Researcher: The target is an ATP-binding protein from Actinomycetes: MEIKIGVRHIGRELNVETEESAEEIEGSLRDALCTEGGIVVINATKGRRILLPAAQIAYLELATKHPRTVGFGFSGGSD

The starting binder is a nanobody: QVQLVETGGGLVQAGGSLRLSCVASGGTFIIYQMGWFRQAPGKERDFVAGIAYISNYPYYQDSVKGRFTISRDNAKNTVYLQMNSLKPEDTAVYYCKAKVSSPSNPYNTYHVWGRGTLVTVSS

Here is the predicted structure of the unmutated complex.
Amino acid sequence: MEIKIGVRHIGRELNVETEESAEEIEGSLRDALCTEGGIVVINATKGRRILLPAAQIAYLELATKHPRTVGFGFSGGSD
Amino acid sequence: QVQLVETGGGLVQAGGSLRLSCVASGGTFIIYQMGWFRQAPGKERDFVAGIAYISNYPYYQDSVKGRFTISRDNAKNTVYLQMNSLKPEDTAVYYCKAKVSSPSNPYNTYHVWGRGTLVTVSS
Repeated sequence: MEIKIGVRHIGRELNVETEESAEEIEGSLRDALCTEGGIVVINATKGRRILLPAAQIAYLELATKHPRTVGFGFSGGSD
Repeated sequence: QVQLVETGGGLVQAGGSLRLSCVASGGTFIIYQMGWFRQAPGKERDFVAGIAYISNYPYYQDSVKGRFTISRDNAKNTVYLQMNSLKPEDTAVYYCKAKVSSPSNPYNTYHVWGRGTLVTVSS
């Protein structure tokens, strides 16, 4: 899965390939945000680890392997 | 080395329930996440459910929301997957996965997989 990372005050987007699922990365971010000084650790391919201070993350864009159906959202697109 | 052992798989009729367990053992380690993946014949291994260790926040693949519930027992280093309203398409080998590290090097995280447990849902 490819992850695009936006870091506060840095214009360049980082691209990272990981074996972790989108849900696992979301869980890691949630835990880091619950912890003072929290750090997201992403296990990238080729044995790399990307350490991100949660306070410096602007966004994570998570690619999905499955097509998303139209209807996800805040407008009540379920059913 | 950390080892994961799954139990609770078996054969069940559609609409039935099963409870899977996964125990982590093998020395001293920190668990960041534990969860379940599944692989049906001829398909890729797909995420099913997981739980983040600090927040205790559960997350699910959309197709199992409302039917499956993940929980954990921290004292036993165990996660459970309660699978209700089972469908034939839930038939797969279910694998436990954990993201862990050593207490002495907590940011040196790595993943461990169990050997899997077979779940067969008959129509």

Where do they meet?

Modeller: Along the target's helix spanning Glu23 to Cys34, the loop carrying Glu19 and Glu20, and strands bearing Val41, Asn43 and Arg49. Numbering is sequential along each chain, with no antibody scheme. These structures and outcomes are all predictions, with no binding measurements behind them. Each design mutates the best binder so far, the reference.

Researcher: Does p.Asn108Arg in CDR3 weaken or strengthen binding?

Modeller: It weakens predicted binding. Asn108 hydrogen-bonds to target Arg49. Arginine loses that bond and brings two positive charges together, so repulsion probably contributes.

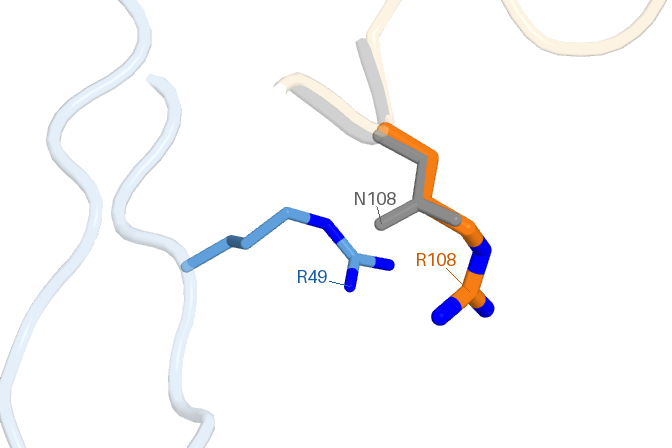
Binder p.Asn108Arg beside target Arg49, with the old side chain gray, the new one orange and target residues blue. Dashes in these pictures mark polar contacts in a single prediction; the discussion ignores those that don't recur across predictions.

Researcher: Does p.Ile54Lys with p.Thr109Tyr improve binding, or is it a liability?

Modeller: A predicted liability. In the reference, CDR2's Ile54 lies against target Asp31, while CDR3's Thr109 touches target Val41 and hydrogen-bonds to Asn43. The mutant has no reliable pose, so the cause stays unclear.

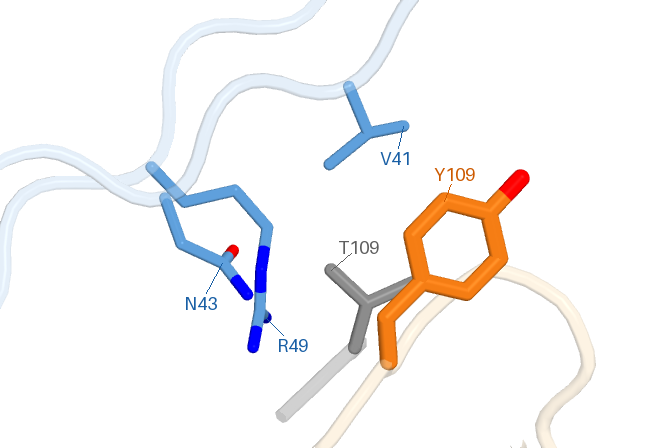
Binder p.Thr109Tyr with target Val41, Asn43 and Arg49.

Researcher: Say we engineer in p.Tyr53Phe and p.His111Leu. Gain, loss or no real change?

Modeller: A predicted gain, and this becomes the reference. CDR2's Phe53 keeps the backbone hydrogen bond to target Asp31. In CDR3, Leu111 retains histidine's contacts with target Glu20 and Asn43 and adds Glu19. Leucine may fit their side-chain carbons better, though either mutation could be responsible.

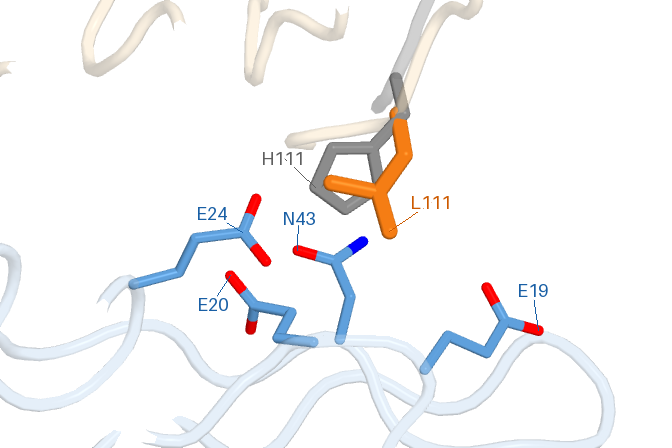
Binder p.His111Leu with target Glu19, Glu20 and Asn43.

Researcher: I'm worried p.Tyr59Asp with p.Lys99Arg might wreck binding. Should I be?

Modeller: Yes, binding is predicted to worsen greatly. CDR2's Tyr59 rests on the target helix and hydrogen-bonds to its Arg30; CDR3's Lys99 forms a salt bridge with target Glu20. Aspartate might be repelled by the acidic helix, but no trustworthy pose emerges to check.

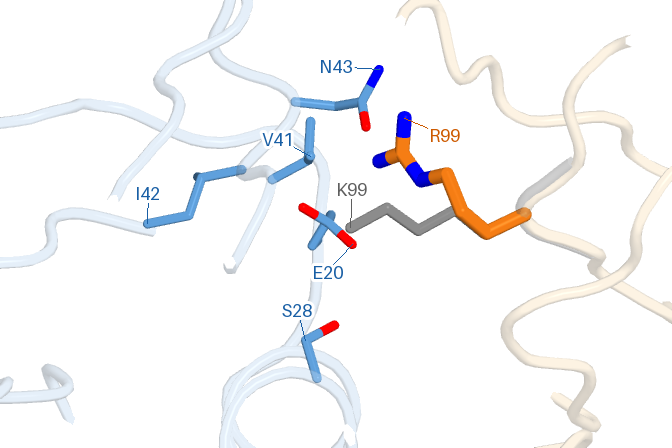
Binder p.Lys99Arg with target Glu20, Val41 and Asn43.

Researcher: Do p.Tyr32His and p.Leu111Phe weaken or strengthen binding?

Modeller: Neither; predicted binding is steady, so the reference stays. Position 32 in CDR1 only grazes target Asp31 either way. Phe111 loses target Glu19 but keeps Glu20 and Asn43, suggesting that another sizeable nonpolar residue can serve.

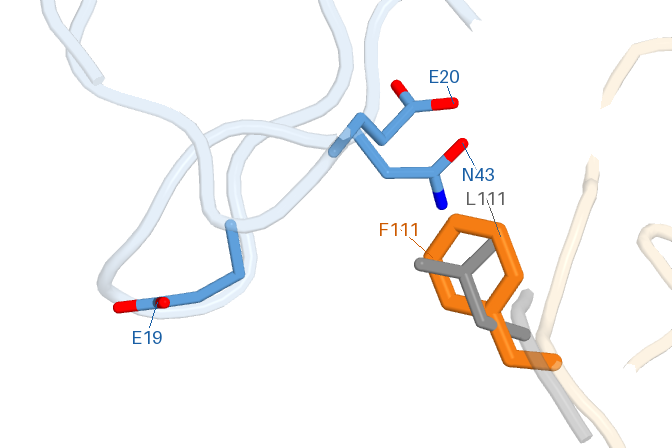
Binder p.Leu111Phe with target Glu19, Glu20 and Asn43.

Researcher: Is p.Leu111Ala an improvement or a liability?

Modeller: A liability in the model. Leucine's contacts with target Glu19, Glu20 and Asn43 all disappear, presumably because alanine is too short to reach.

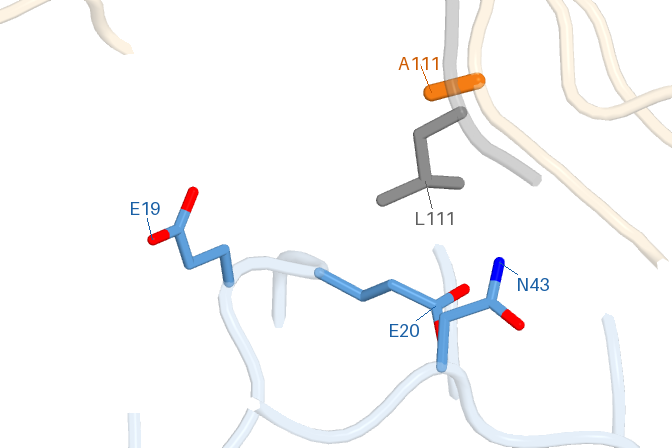
Binder p.Leu111Ala with target Glu19, Glu20 and Asn43.

Researcher: Say we introduce p.Phe53Tyr and p.Lys97Ala. Gain, loss or no change?

Modeller: A predicted loss. Position 53 keeps its backbone bond, but CDR3's Lys97 gives up a salt bridge to target Glu24 and a hydrogen bond to Glu19's backbone. The binder shifts, bringing Ala97 against target Phe72. The starting design also has Tyr53, so I suspect the missing lysine.

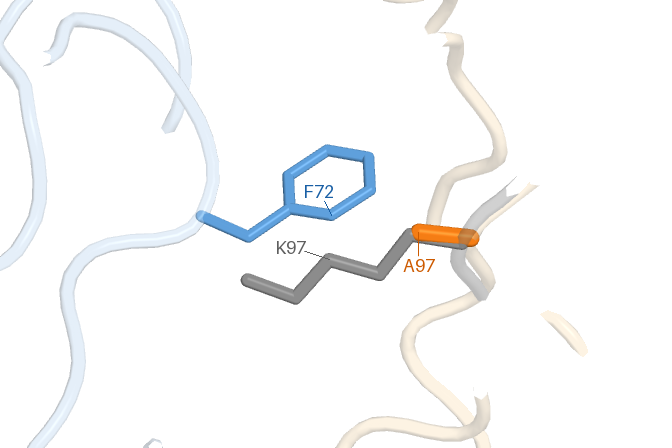
Binder p.Lys97Ala with target Phe72.

Researcher: Should I worry about p.Tyr59Lys with p.Lys97Asn?

Modeller: Yes, computed binding is far worse. Tyr59's ring leaves the target helix, and neutral asparagine cannot replace Lys97's salt bridge to target Glu24. With the pose uncertain, I can't apportion the damage.

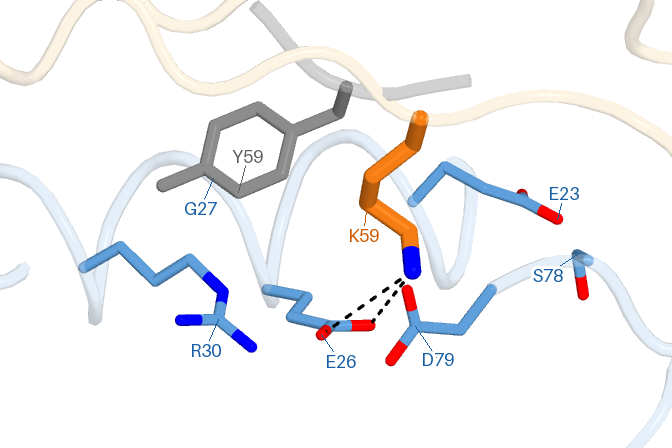
Binder p.Tyr59Lys with target Glu23, Glu26, Gly27 and Arg30.

Researcher: Do p.Tyr57Thr and p.Thr109Gln weaken or strengthen binding?

Modeller: Neither, by prediction, and they aren't kept. CDR2's position 57 still touches target Arg30. Gln109 loses threonine's side-chain hydrogen bond to target Asn43 but keeps the backbone one and the Val41 contact, which may suffice.

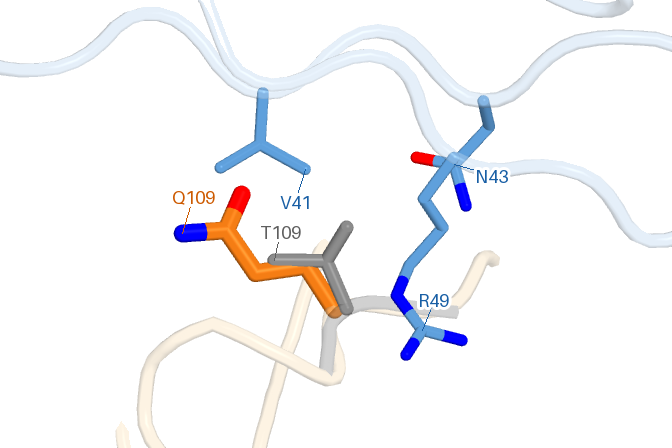
Binder p.Thr109Gln with target Val41, Asn43 and Arg49.

Researcher: Does p.Gln33His with p.Thr109Glu help or hurt?

Modeller: It's a large predicted liability. Histidine loses the hydrogen bonds from CDR1's Gln33 to target Ser28 and Glu24's backbone, and binder Phe53 lets go of target Asp31. Glu109 keeps the same contacts as glutamine, but its charge may suit this acidic target poorly. Either could matter.

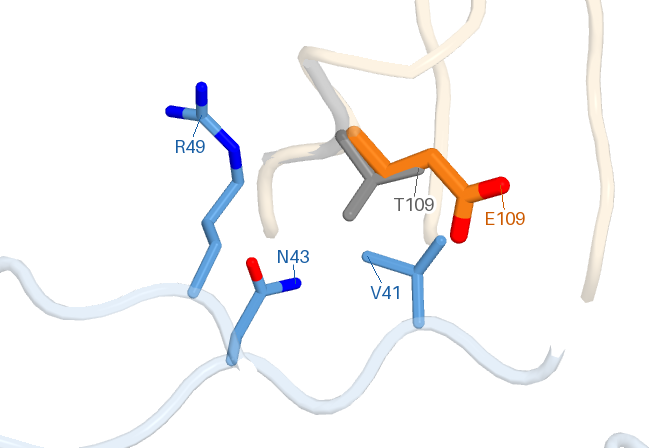
Binder p.Thr109Glu with target Val41, Asn43 and Arg49.

Researcher: Say we make p.Tyr107His and p.Leu111Asp. Gain, loss or no change?

Modeller: A large predicted loss. CDR3's Tyr107 covers the target's hydrophobic Ile39, Val41 and Leu51, with a backbone bond to Arg49; histidine keeps only Leu51. Asp111 makes no lasting contact, perhaps repelled by target Glu19 and Glu20.

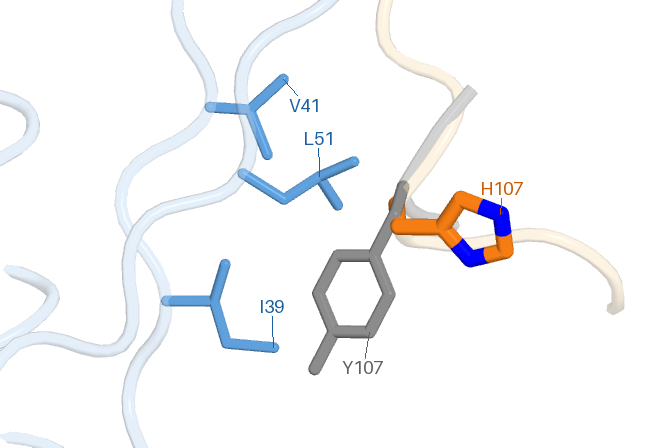
Binder p.Tyr107His with target Ile39, Val41 and Leu51.

Researcher: Might p.Tyr32His with p.Pro58Ile wreck binding?

Modeller: No, it's expected to enhance binding, and this becomes the reference. His32 still only brushes target Asp31, and CDR2's position 58 has no stable contact before or after. Binder Ser55 gains packing against target Asp31. Replacing proline might relax the loop, but the contacts don't really explain the gain.

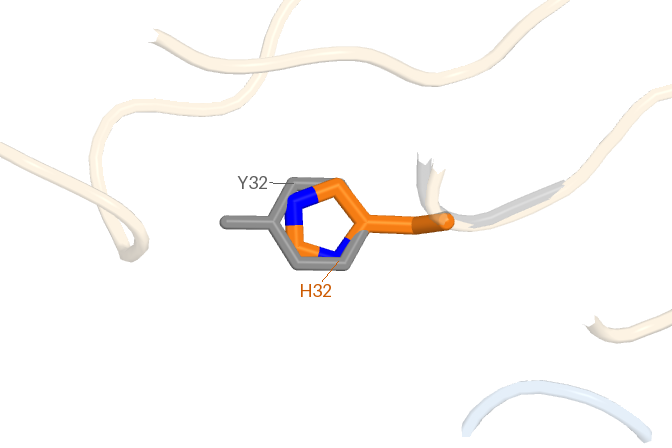
Binder p.Tyr32His, with no target residue close enough to draw.

Researcher: Do p.Tyr59Phe and p.Leu111Tyr weaken or strengthen binding?

Modeller: They weaken it in the model. Tyr59 now touches target Glu23 and Glu26; phenylalanine keeps only Glu23. Tyr111 adds a hydrogen bond to target Glu20, yet binder Lys99 stops packing there and framework Phe37 leaves target Glu24. The new bond may not repay those disturbances.

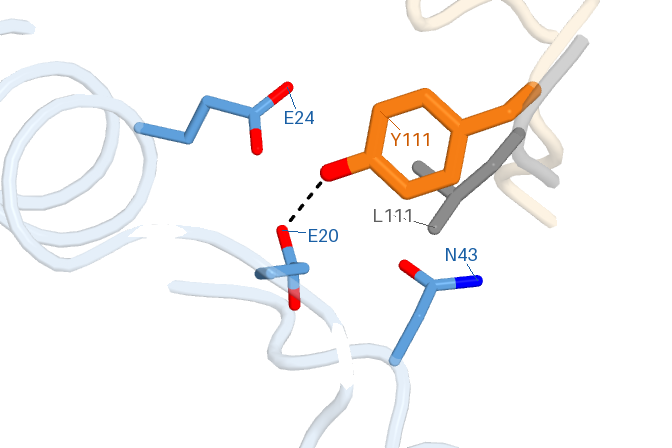
Binder p.Leu111Tyr with target Glu20, Glu24 and Asn43.

Researcher: Is p.Lys97Tyr with p.Tyr107Leu an improvement or a liability?

Modeller: A severe predicted liability. Tyr97 hardly reaches target Glu24 and cannot form the salt bridge. Leu107 keeps target Val41 and the backbone bond to Arg49 but loses Ile39 and Leu51, suggesting that hydrophobicity without the ring's breadth covers too little. Their effects can't be separated.

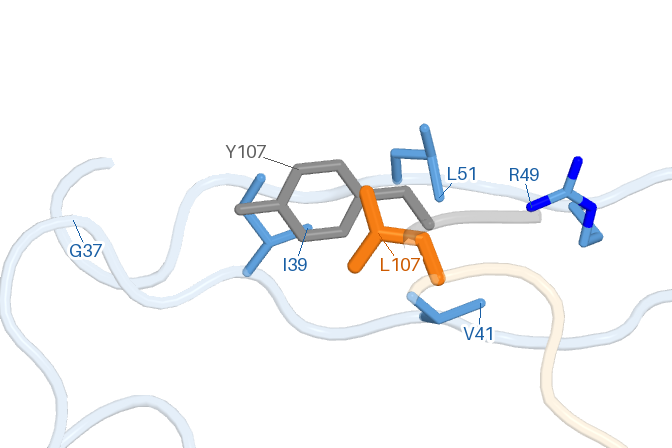
Binder p.Tyr107Leu with target Ile39, Val41, Arg49 and Leu51.

Researcher: Say we engineer in p.Tyr59Gly. Gain, loss or no change?

Modeller: A predicted gain, making this the reference. Position 59 gives up target Glu23 and Glu26, while binder Phe47 gains target Ser21 and binder Tyr57 gains target Gly27. Removing the ring may let its neighbours settle closer.

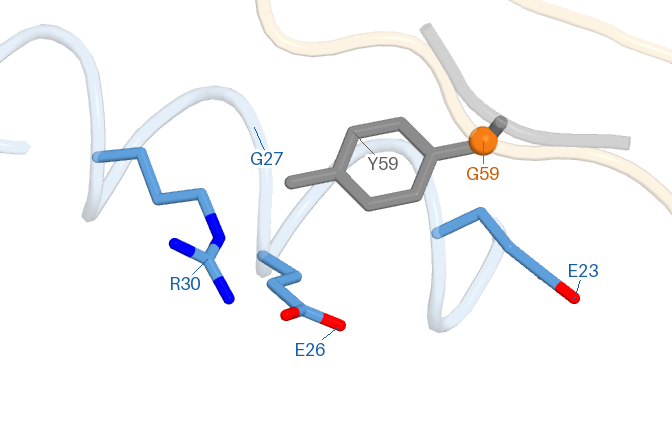
Binder p.Tyr59Gly with target Glu23, Glu26, Gly27 and Arg30.

Researcher: Should p.Ser55Tyr with p.Tyr107Arg worry me?

Modeller: Yes, predicted binding falls sharply. In CDR2, Tyr55 adds target Cys34 but loses serine's side-chain hydrogen bond to target Asp31. Arg107 trades target Val41 for Leu51 and puts a charge on a hydrophobic patch near target Arg49. Both are plausible costs.

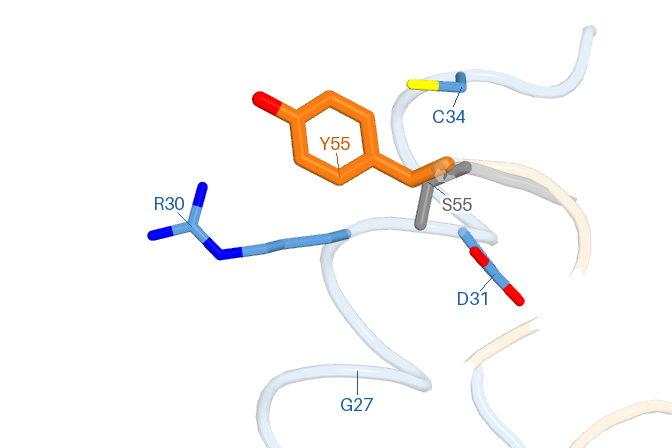
Binder p.Ser55Tyr with target Arg30, Asp31 and Cys34.

Researcher: Do p.Ala52Arg and p.Thr109Glu weaken or strengthen binding?

Modeller: They greatly weaken predicted binding. CDR2's Ala52 sits against target Gly27. Arginine adds a salt bridge to target Asp31 and a hydrogen bond to Ser28, but binder Gln33 and Phe53 lose their hydrogen bonds to the helix, suggesting crowding. Glu109 again loses the side-chain bond to target Asn43 and may share the blame.

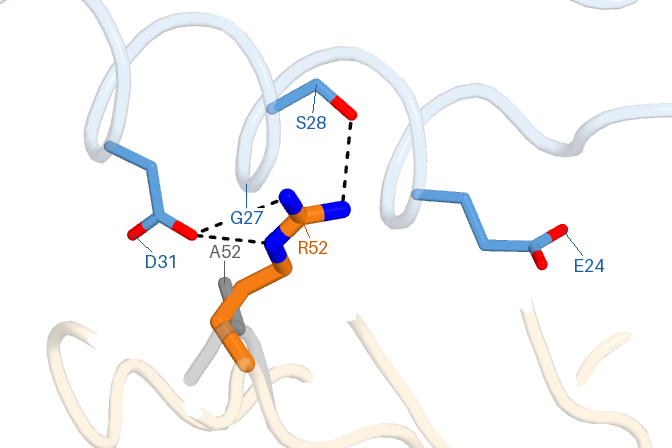
Binder p.Ala52Arg with target Glu24, Gly27, Ser28 and Asp31.

Researcher: Which design comes out best?

Modeller: The one carrying p.Tyr32His, p.Tyr53Phe, p.Pro58Ile, p.Tyr59Gly and p.His111Leu. It has a confidently modelled interface and is predicted to bind far better than the start.

Its sequence is: QVQLVETGGGLVQAGGSLRLSCVASGGTFIIHQMGWFRQAPGKERDFVAGIAFISNYIGYQDSVKGRFTISRDNAKNTVYLQMNSLKPEDTAVYYCKAKVSSPSNPYNTYLVWGRGTLVTVSS

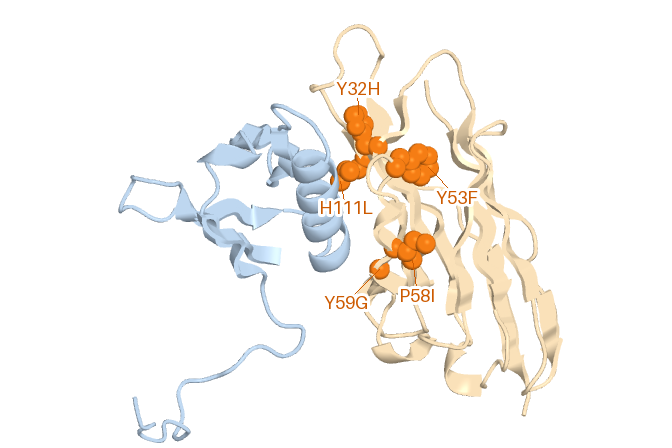
The final complex, with the target pale blue, the binder pale orange and side chains that differ from the start as orange spheres.

Researcher: So what does this target want from a binder?

Modeller: The predictions favor binder Lys97 and Lys99 paired with target Glu24 and Glu20, a broad aromatic at 107 over target Ile39 and Val41, and a sizeable nonpolar residue, such as leucine, at 111. They favor neutral hydrogen-bonding partners at 108 and 109, facing target Arg49 and Asn43.

Along the target helix, they favor binder Gln33's hydrogen bonds, small residues at 52 and 55, and glycine at 59, with CDR2's backbone bonded to target Asp31. Many of these preferences rest on paired mutations and remain tentative.

They argue against positive charge beside target Arg49, acidic residues at binder positions 59, 109 and 111, shrinking 111 to alanine, and bulky additions that gain contacts at the expense of existing hydrogen bonds.